Engineer: What is the target?

Analyst: It is an oxidoreductase from Actinomycetes. The site combines several loops with a helical stretch, offering hydrophobic patches bordered by arginines.

Engineer: The target sequence is: MTHPQDISDRIVMVTGAGRGIGRALAVGLAELGARVVVLTRAAATAEQVADEITRRCGDDRALPVVADVTDEEQVAAAVDRVDRHWGRLDALINNAGAMATGRPVLDMAADEFRSMLETNLVSAFLVTRHAAPLIIRSGGGRIVYMSSKGAVESRAGASAYGASKAGMNILSNVVHQELADQGIRTVAIAPGLTDTPGMREVAGEDHVAQVATTYPGGRVGQPEDVVGLCAYLCSDAGRHLSGTFVMLRP

Our 90-residue starting minibinder is: GDDDDDDDDEMLEQVEALYDQVDDDSIASLNPLYRFVEAVKVYLDEEEADIVLQYYNHYMDQKGKLTYKEIMRQLIKLVKRILEVRRKRR

Computed backbone of the complex, before any changes:
Amino acid sequence: MTHPQDISDRIVMVTGAGRGIGRALAVGLAELGARVVVLTRAAATAEQVADEITRRCGDDRALPVVADVTDEEQVAAAVDRVDRHWGRLDALINNAGAMATGRPVLDMAADEFRSMLETNLVSAFLVTRHAAPLIIRSGGGRIVYMSSKGAVESRAGASAYGASKAGMNILSNVVHQELADQGIRTVAIAPGLTDTPGMREVAGEDHVAQVATTYPGGRVGQPEDVVGLCAYLCSDAGRHLSGTFVMLRP
Amino acid sequence: GDDDDDDDDEMLEQVEALYDQVDDDSIASLNPLYRFVEAVKVYLDEEEADIVLQYYNHYMDQKGKLTYKEIMRQLIKLVKRILEVRRKRR
């Protein structure tokens, strides 16, 4: 009997896997024994992350895939490539997206609003639409949506971003309602500020420590917090948690 | 080199000028904050810009506890640190 938290040889697609939390998820899940589809817009970054996984975890642990997640034909081709390479998909982490950079509603161009919805919400729908059939054929699995505190706690300047992330939470709930009987389990998660390796290399440890003092727990989120949660969600142990939203609170 | 140092100085000049446009009590201060984000995307590489935007969103989520001027000051401090790290790597 395998441990219910074991994700060895589960095939996990991570979108936006080239940097930040996406890269941390790709590397961290592979270190826990998963096989990872490293999906990015740029071949160089997909290959860099896949090479890092190969160095740490050995051969046949990463598949670099290039796709613009806003382009449905590229998404379909990316899922096709996973199907040809491993013949299955056990989990999807919708992490690709843009962060809030917004303006007051009265100063925001309509195309600026549309672009945020396209990048964060429509893309998650497109990847779900094409990946879910493969997950179902593989016996079911997990779909994670990288949401935000901004999905439920609004602020000035975040109209488009908040709408996109709130919409992502609703999409997660609807996918659960429609596909749970075919073995799909969903969750939207809000990781919060996470101290990734890139952040330490660029901003320095002093800056991270300064921010930590503003939190009740005295601690900035760490990659292992998000990786651990996603590993749990992608394992048998996490299967009863579905159709809901989980916020990591510092 | 010298061209990289000129771009760093130009960025610092631009973002510090934006600080002077920030008014703690006005929603209009979102406009110089947005222009700060635009400068970040122009002058910093993708990974550096991503990091600054993570902090931008962290500080903006604390607007009830921080003023717009305090937020901009923290972001400029972060940019200065990033440029310092770049200089050491050269």

How are candidates judged?

Analyst: Structures and outcomes are all computed, with changes in binding read from a prediction model's score for the interface. Each candidate is built on the incumbent, the best design so far.

Engineer: What happens with L53→F in the binder's helix 3 and Q74→F in helix 4?

Analyst: The predicted effect is positive, and both swaps carry forward. Position 53 moves from the target's T101 to M99, a plausible hydrophobic partner for a ring. F74 gives up a hydrogen bond to the target's Q210, while binder D61 gains a salt bridge to R249. Neither swap can take sole credit.

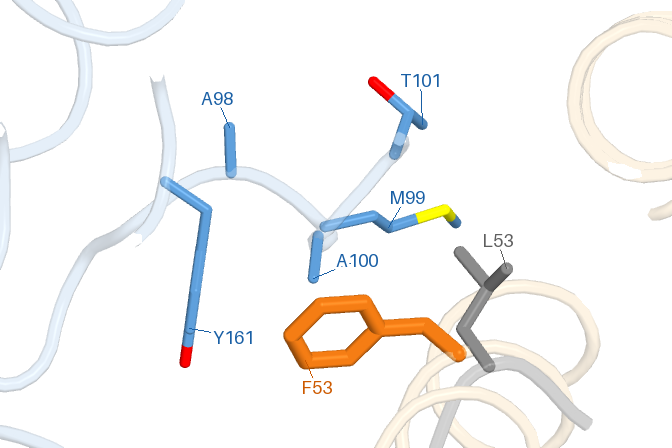
L53→F near the target's M99 and T101, with the old side chain gray, the new one orange and target residues blue. The close-ups each come from a single predicted structure, whose polar contacts are dashed; some don't hold up in repeat predictions, and the text doesn't count them.

Engineer: What about L30→I in helix 2 with D50→A in helix 3?

Analyst: That candidate is far inferior by the score. L30 rests against the target's P104 and A156, whereas isoleucine only grazes A156. Alanine still touches the target's R19 but has no charge to complement it. Either change could be responsible.

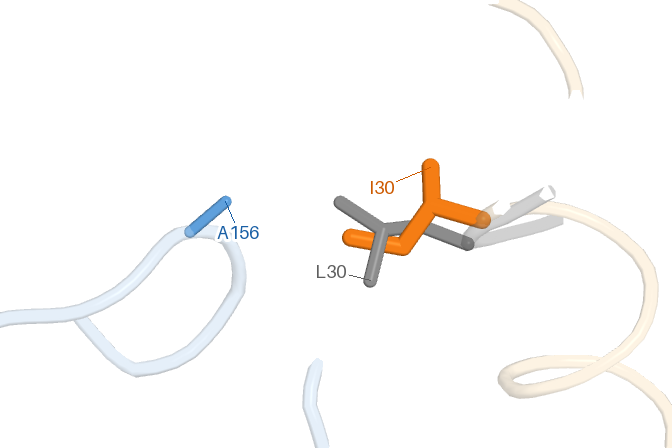
L30→I near the target's A156, with the old binder laid onto the new pose.

Engineer: And L30→A with N57→K in helix 3?

Analyst: The predicted effect is negative. A30 has no lasting contact with the target. K57 trades a hydrogen bond to the target's R155 for one to S148 and touches A100 and Y161, but its positive charge lands near R249, which may repel it.

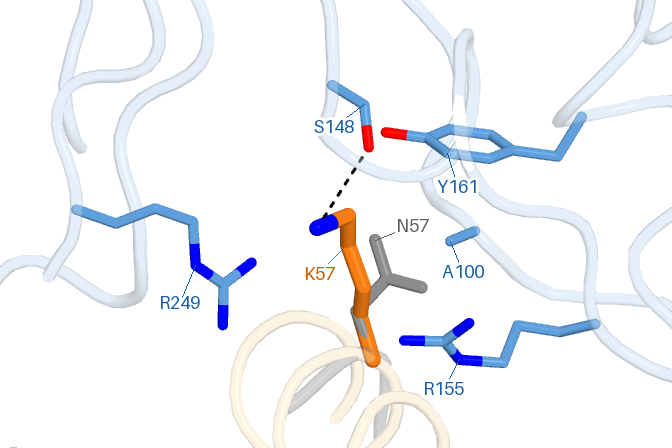
N57→K among the target's S148, R155, Y161 and R249.

Engineer: How do K77→S and R81→H fare in helix 4?

Analyst: They are superior by the score and join the incumbent. K77 has no stable partner, but serine hydrogen-bonds to the target's H207. H81 keeps arginine's bond to the A203 backbone and adds contact with G204 and H207. Binder Y55 also gains bonds to the backbone of H207 and V208, so the shorter pair may let the helices sit closer.

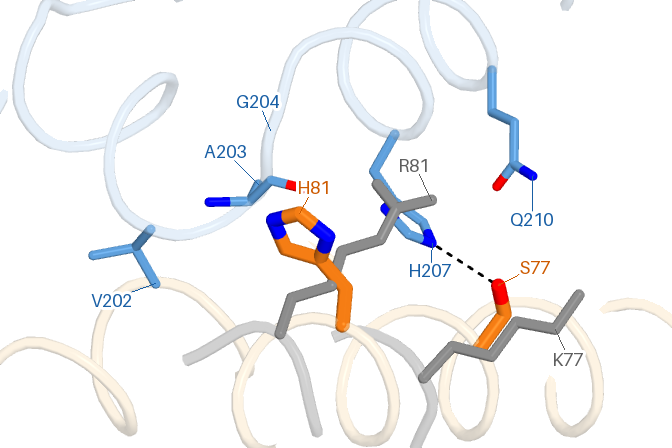
R81→H and K77→S beside the target's A203, G204 and H207.

Engineer: What do D50→Y and helix 4's L78→N do?

Analyst: Their predicted effect is strongly negative. Tyrosine reaches the target's G20 and M99 but forfeits the salt bridge to R19. N78 hydrogen-bonds to the target's H207 but loses leucine's contact with A203. Binder Y55 also loses its backbone bonds and its contact with M199, suggesting a disturbed central fit.

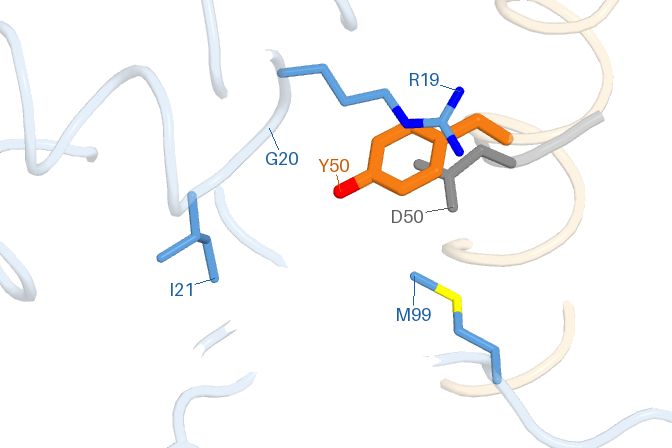
D50→Y near the target's R19, G20 and M99.

Engineer: And Q54→Y alone, in helix 3?

Analyst: It is inferior by the score. Like glutamine, tyrosine lies against the target's M99 and M199, and it adds L193 plus hydrogen bonds to the backbone of G192 and T194. However, binder I51 loses M199 and D61 loses its bridge to R249. The larger ring may gain its contacts by displacing its neighbors.

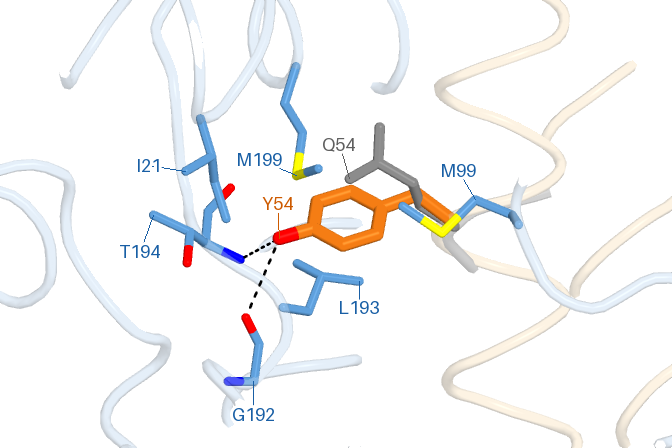
Q54→Y among the target's M99, G192, L193, T194 and M199.

Engineer: What about E46→N, also in helix 3?

Analyst: The predicted effect is neutral, so the incumbent stays. Both side chains only brush the target's R19, suggesting that the charge contributes little here.

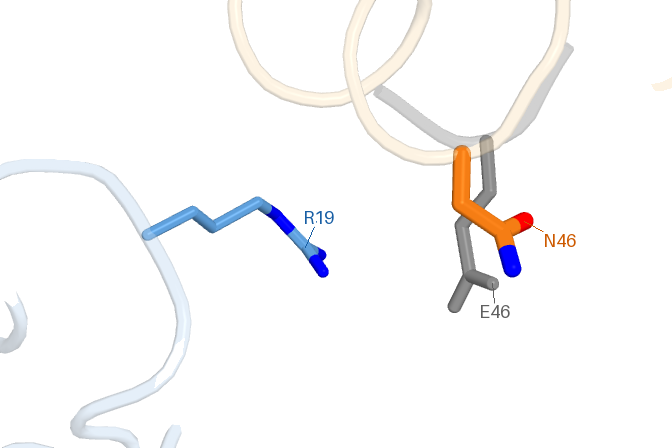
E46→N near the target's R19.

Engineer: What does H81→F change?

Analyst: It is about level by the score and is not kept. Phenylalanine retains the target's A203, G204 and H207 and adds V202, but loses the hydrogen bond to A203. Extra nonpolar contact may offset that loss.

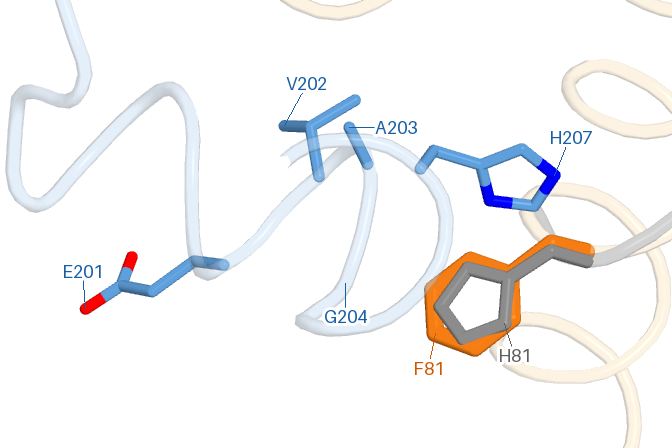
H81→F against the target's V202, A203, G204 and H207.

Engineer: How about M60→E in helix 3?

Analyst: Here the predicted effect is negative. Both residues lie along the target's R155, and glutamate forms no salt bridge with it. Methionine may better suit arginine's hydrocarbon stem, especially as binder D61 already pairs with the charge.

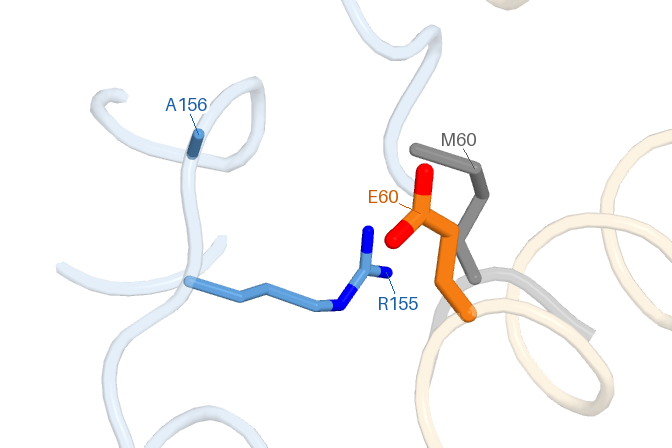
M60→E beside the target's R155 and A156.

Engineer: And E46→D with Y56→R, both in helix 3?

Analyst: The pair is inferior by the score. Position 46 still only skims the target's R19. Y56 lightly touches the target's A100, G102 and R155, whereas arginine puts a like charge beside R155. Repulsion is the likelier cause, though it is not isolated.

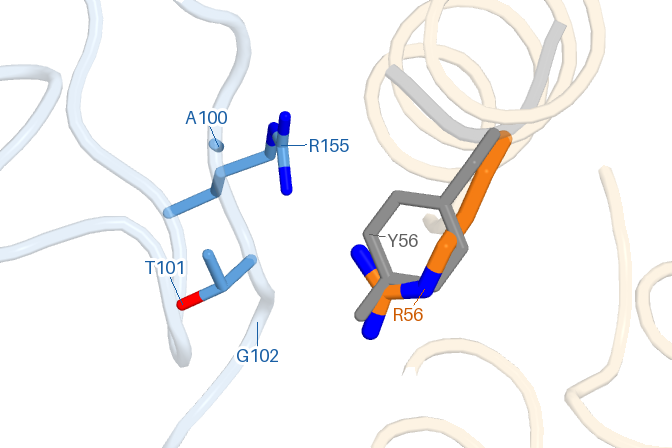
Y56→R near the target's G102 and R155.

Engineer: What comes of I51→Q in helix 3 with I82→M in helix 4?

Analyst: A negative predicted effect. Q51 keeps the target's M199 and V202 and adds G198, and M82 still meets V202, but binder Y55 loses its hold on H207. A polar amide may suit this hydrophobic patch less well than isoleucine, though methionine could share the blame.

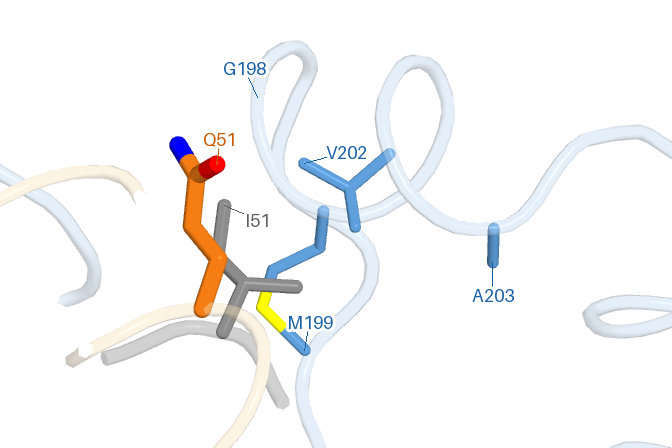
I51→Q beside the target's G198, M199 and V202.

Engineer: What about D50→S with S77→K?

Analyst: By the score, that is inferior. S50 loses the salt bridge to the target's R19, and the restored lysine loses serine's hydrogen bonds to H207. Both polar links go together, so their costs cannot be separated.

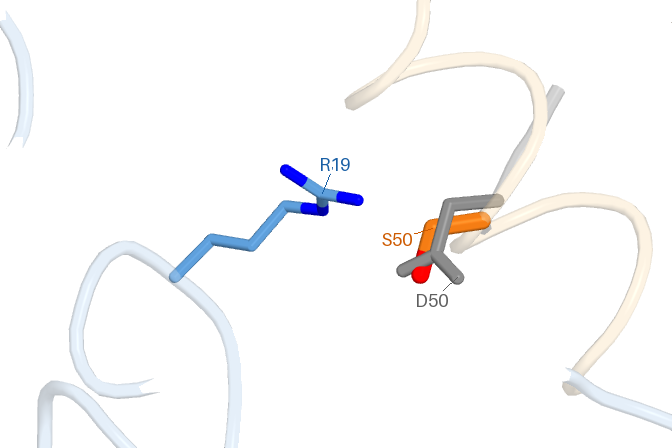
D50→S near the target's R19.

Engineer: And E46→S?

Analyst: The score is essentially unchanged, and E46 stays. Serine, like glutamate, hardly reaches the target's R19, which fits a tolerant position at the rim.

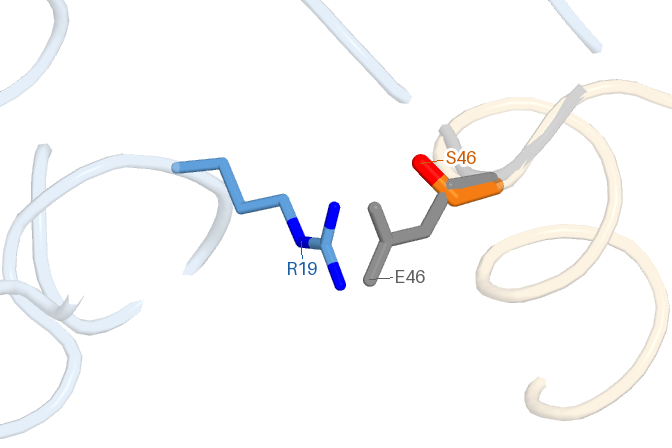
E46→S near the target's R19.

Engineer: How do Y56→F and I82→A compare?

Analyst: They are inferior to the incumbent by the score. F56 settles against the target's G102, but alanine keeps only a trace of isoleucine's contact with V202. Losing that hydrophobic cover could outweigh what the ring gains.

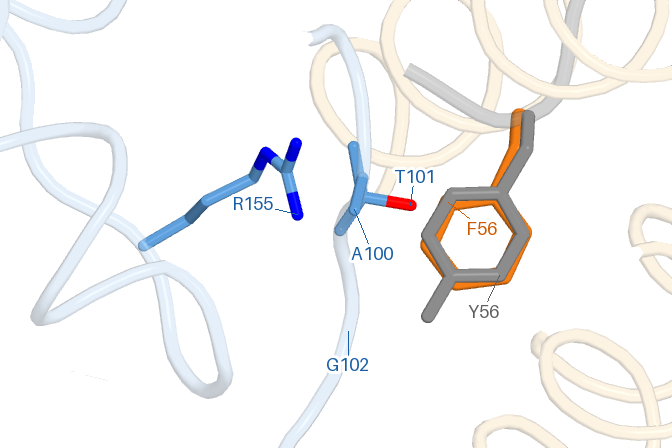
Y56→F near the target's A100, G102 and R155.

Engineer: What does V37→A in helix 2 do?

Analyst: Its predicted effect is positive, making it the new incumbent. Valine touches the target's T101, while alanine sits against G102. Binder K41 gains a salt bridge to E112, although it also nears the like-charged R103, and F53 gains A100. Binder L30 loses P104 and A156, so those contacts seem dispensable here. The smaller side chain probably lets helix 2 reseat against the loop.

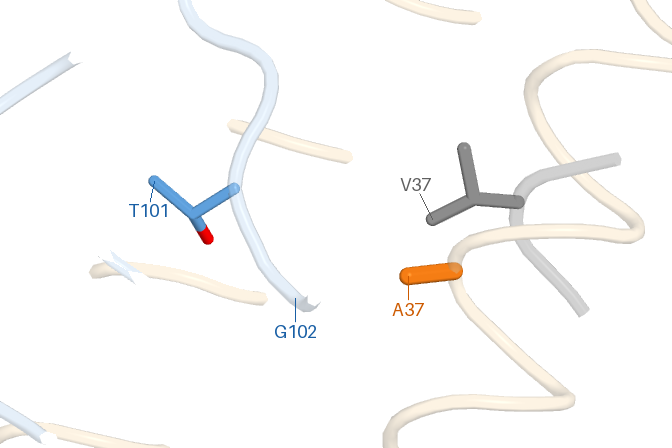
V37→A beside the target's T101 and G102.

Engineer: And E47→K in helix 3 with R89→I in helix 4?

Analyst: That pair has a negative predicted effect. Position 47 leaves the target's R19 to bridge with E201 and touch V202, while isoleucine abandons R89's own bridge to E201. Binder A37 also loses G102, so the exchange may unsettle the wider pose.

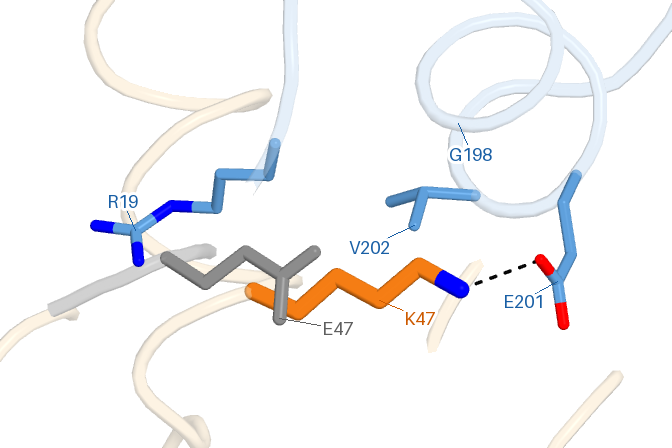
E47→K near the target's R19, E201 and V202.

Engineer: What about Y59→F in helix 3 with L66→S in the following loop?

Analyst: It comes out inferior by the score. Either ring rests on the target's V211, and serine loses only a faint touch on T214. Those local changes explain little, though the binder's Y34 and A37 lose P104 and G102, respectively.

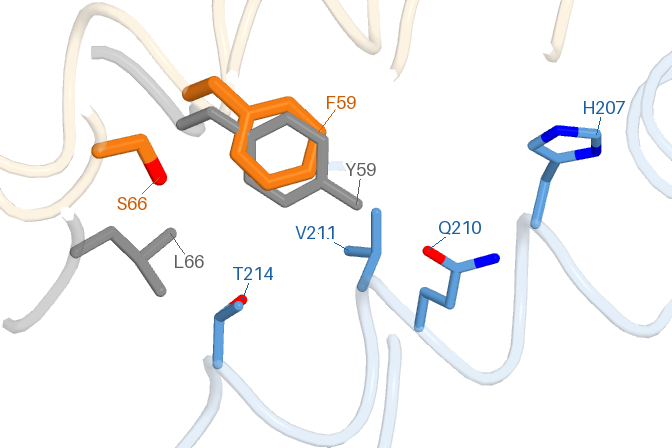
Y59→F and L66→S near the target's V211 and T214.

Engineer: Which design is best overall?

Analyst: The one carrying V37→A, L53→F, Q74→F, K77→S and R81→H. It is far superior to the start by the score, with a confidently predicted interface.

Its sequence is: GDDDDDDDDEMLEQVEALYDQVDDDSIASLNPLYRFAEAVKVYLDEEEADIVFQYYNHYMDQKGKLTYKEIMRFLISLVKHILEVRRKRR

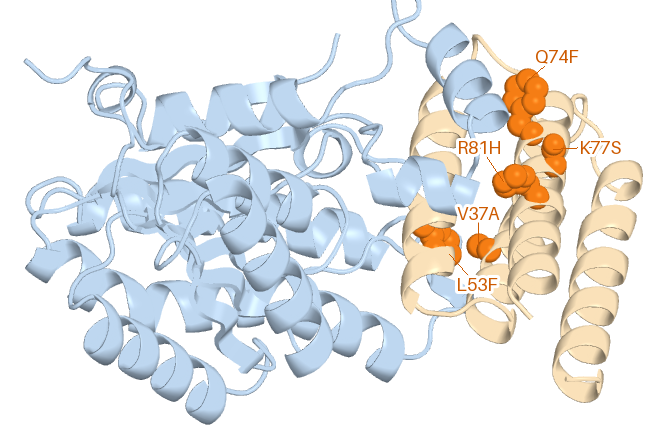
The final complex, with the target pale blue, the binder pale orange and side chains that differ from the start as orange spheres.

Engineer: So what does this target want from a binder?

Analyst: The predictions favor a hydrophobic center on binder helix 3: I51 against the target's M199 and V202, F53 along M99 to T101, and the slimmer Q54 rather than tyrosine. The binder's Y55 and H58, never swapped, add aromatic contact and hydrogen bonds from H207 to Y215, while N57, M60 and D61 surround the target's R155.

On helix 4, they favor a small hydrogen-bonding S77 by the target's H207, a ring at 81, and hydrophobic L78 and I82 over A203 and V202. On helix 2, a small A37 suits the target's G102. Binder position 46 is tolerant.

They disfavor positive charge near the target's R155 and R249, and replacing binder D50, although that evidence comes only from paired swaps. Also avoid glutamate at binder position 60, and bulk that gains contacts at its neighbors' expense.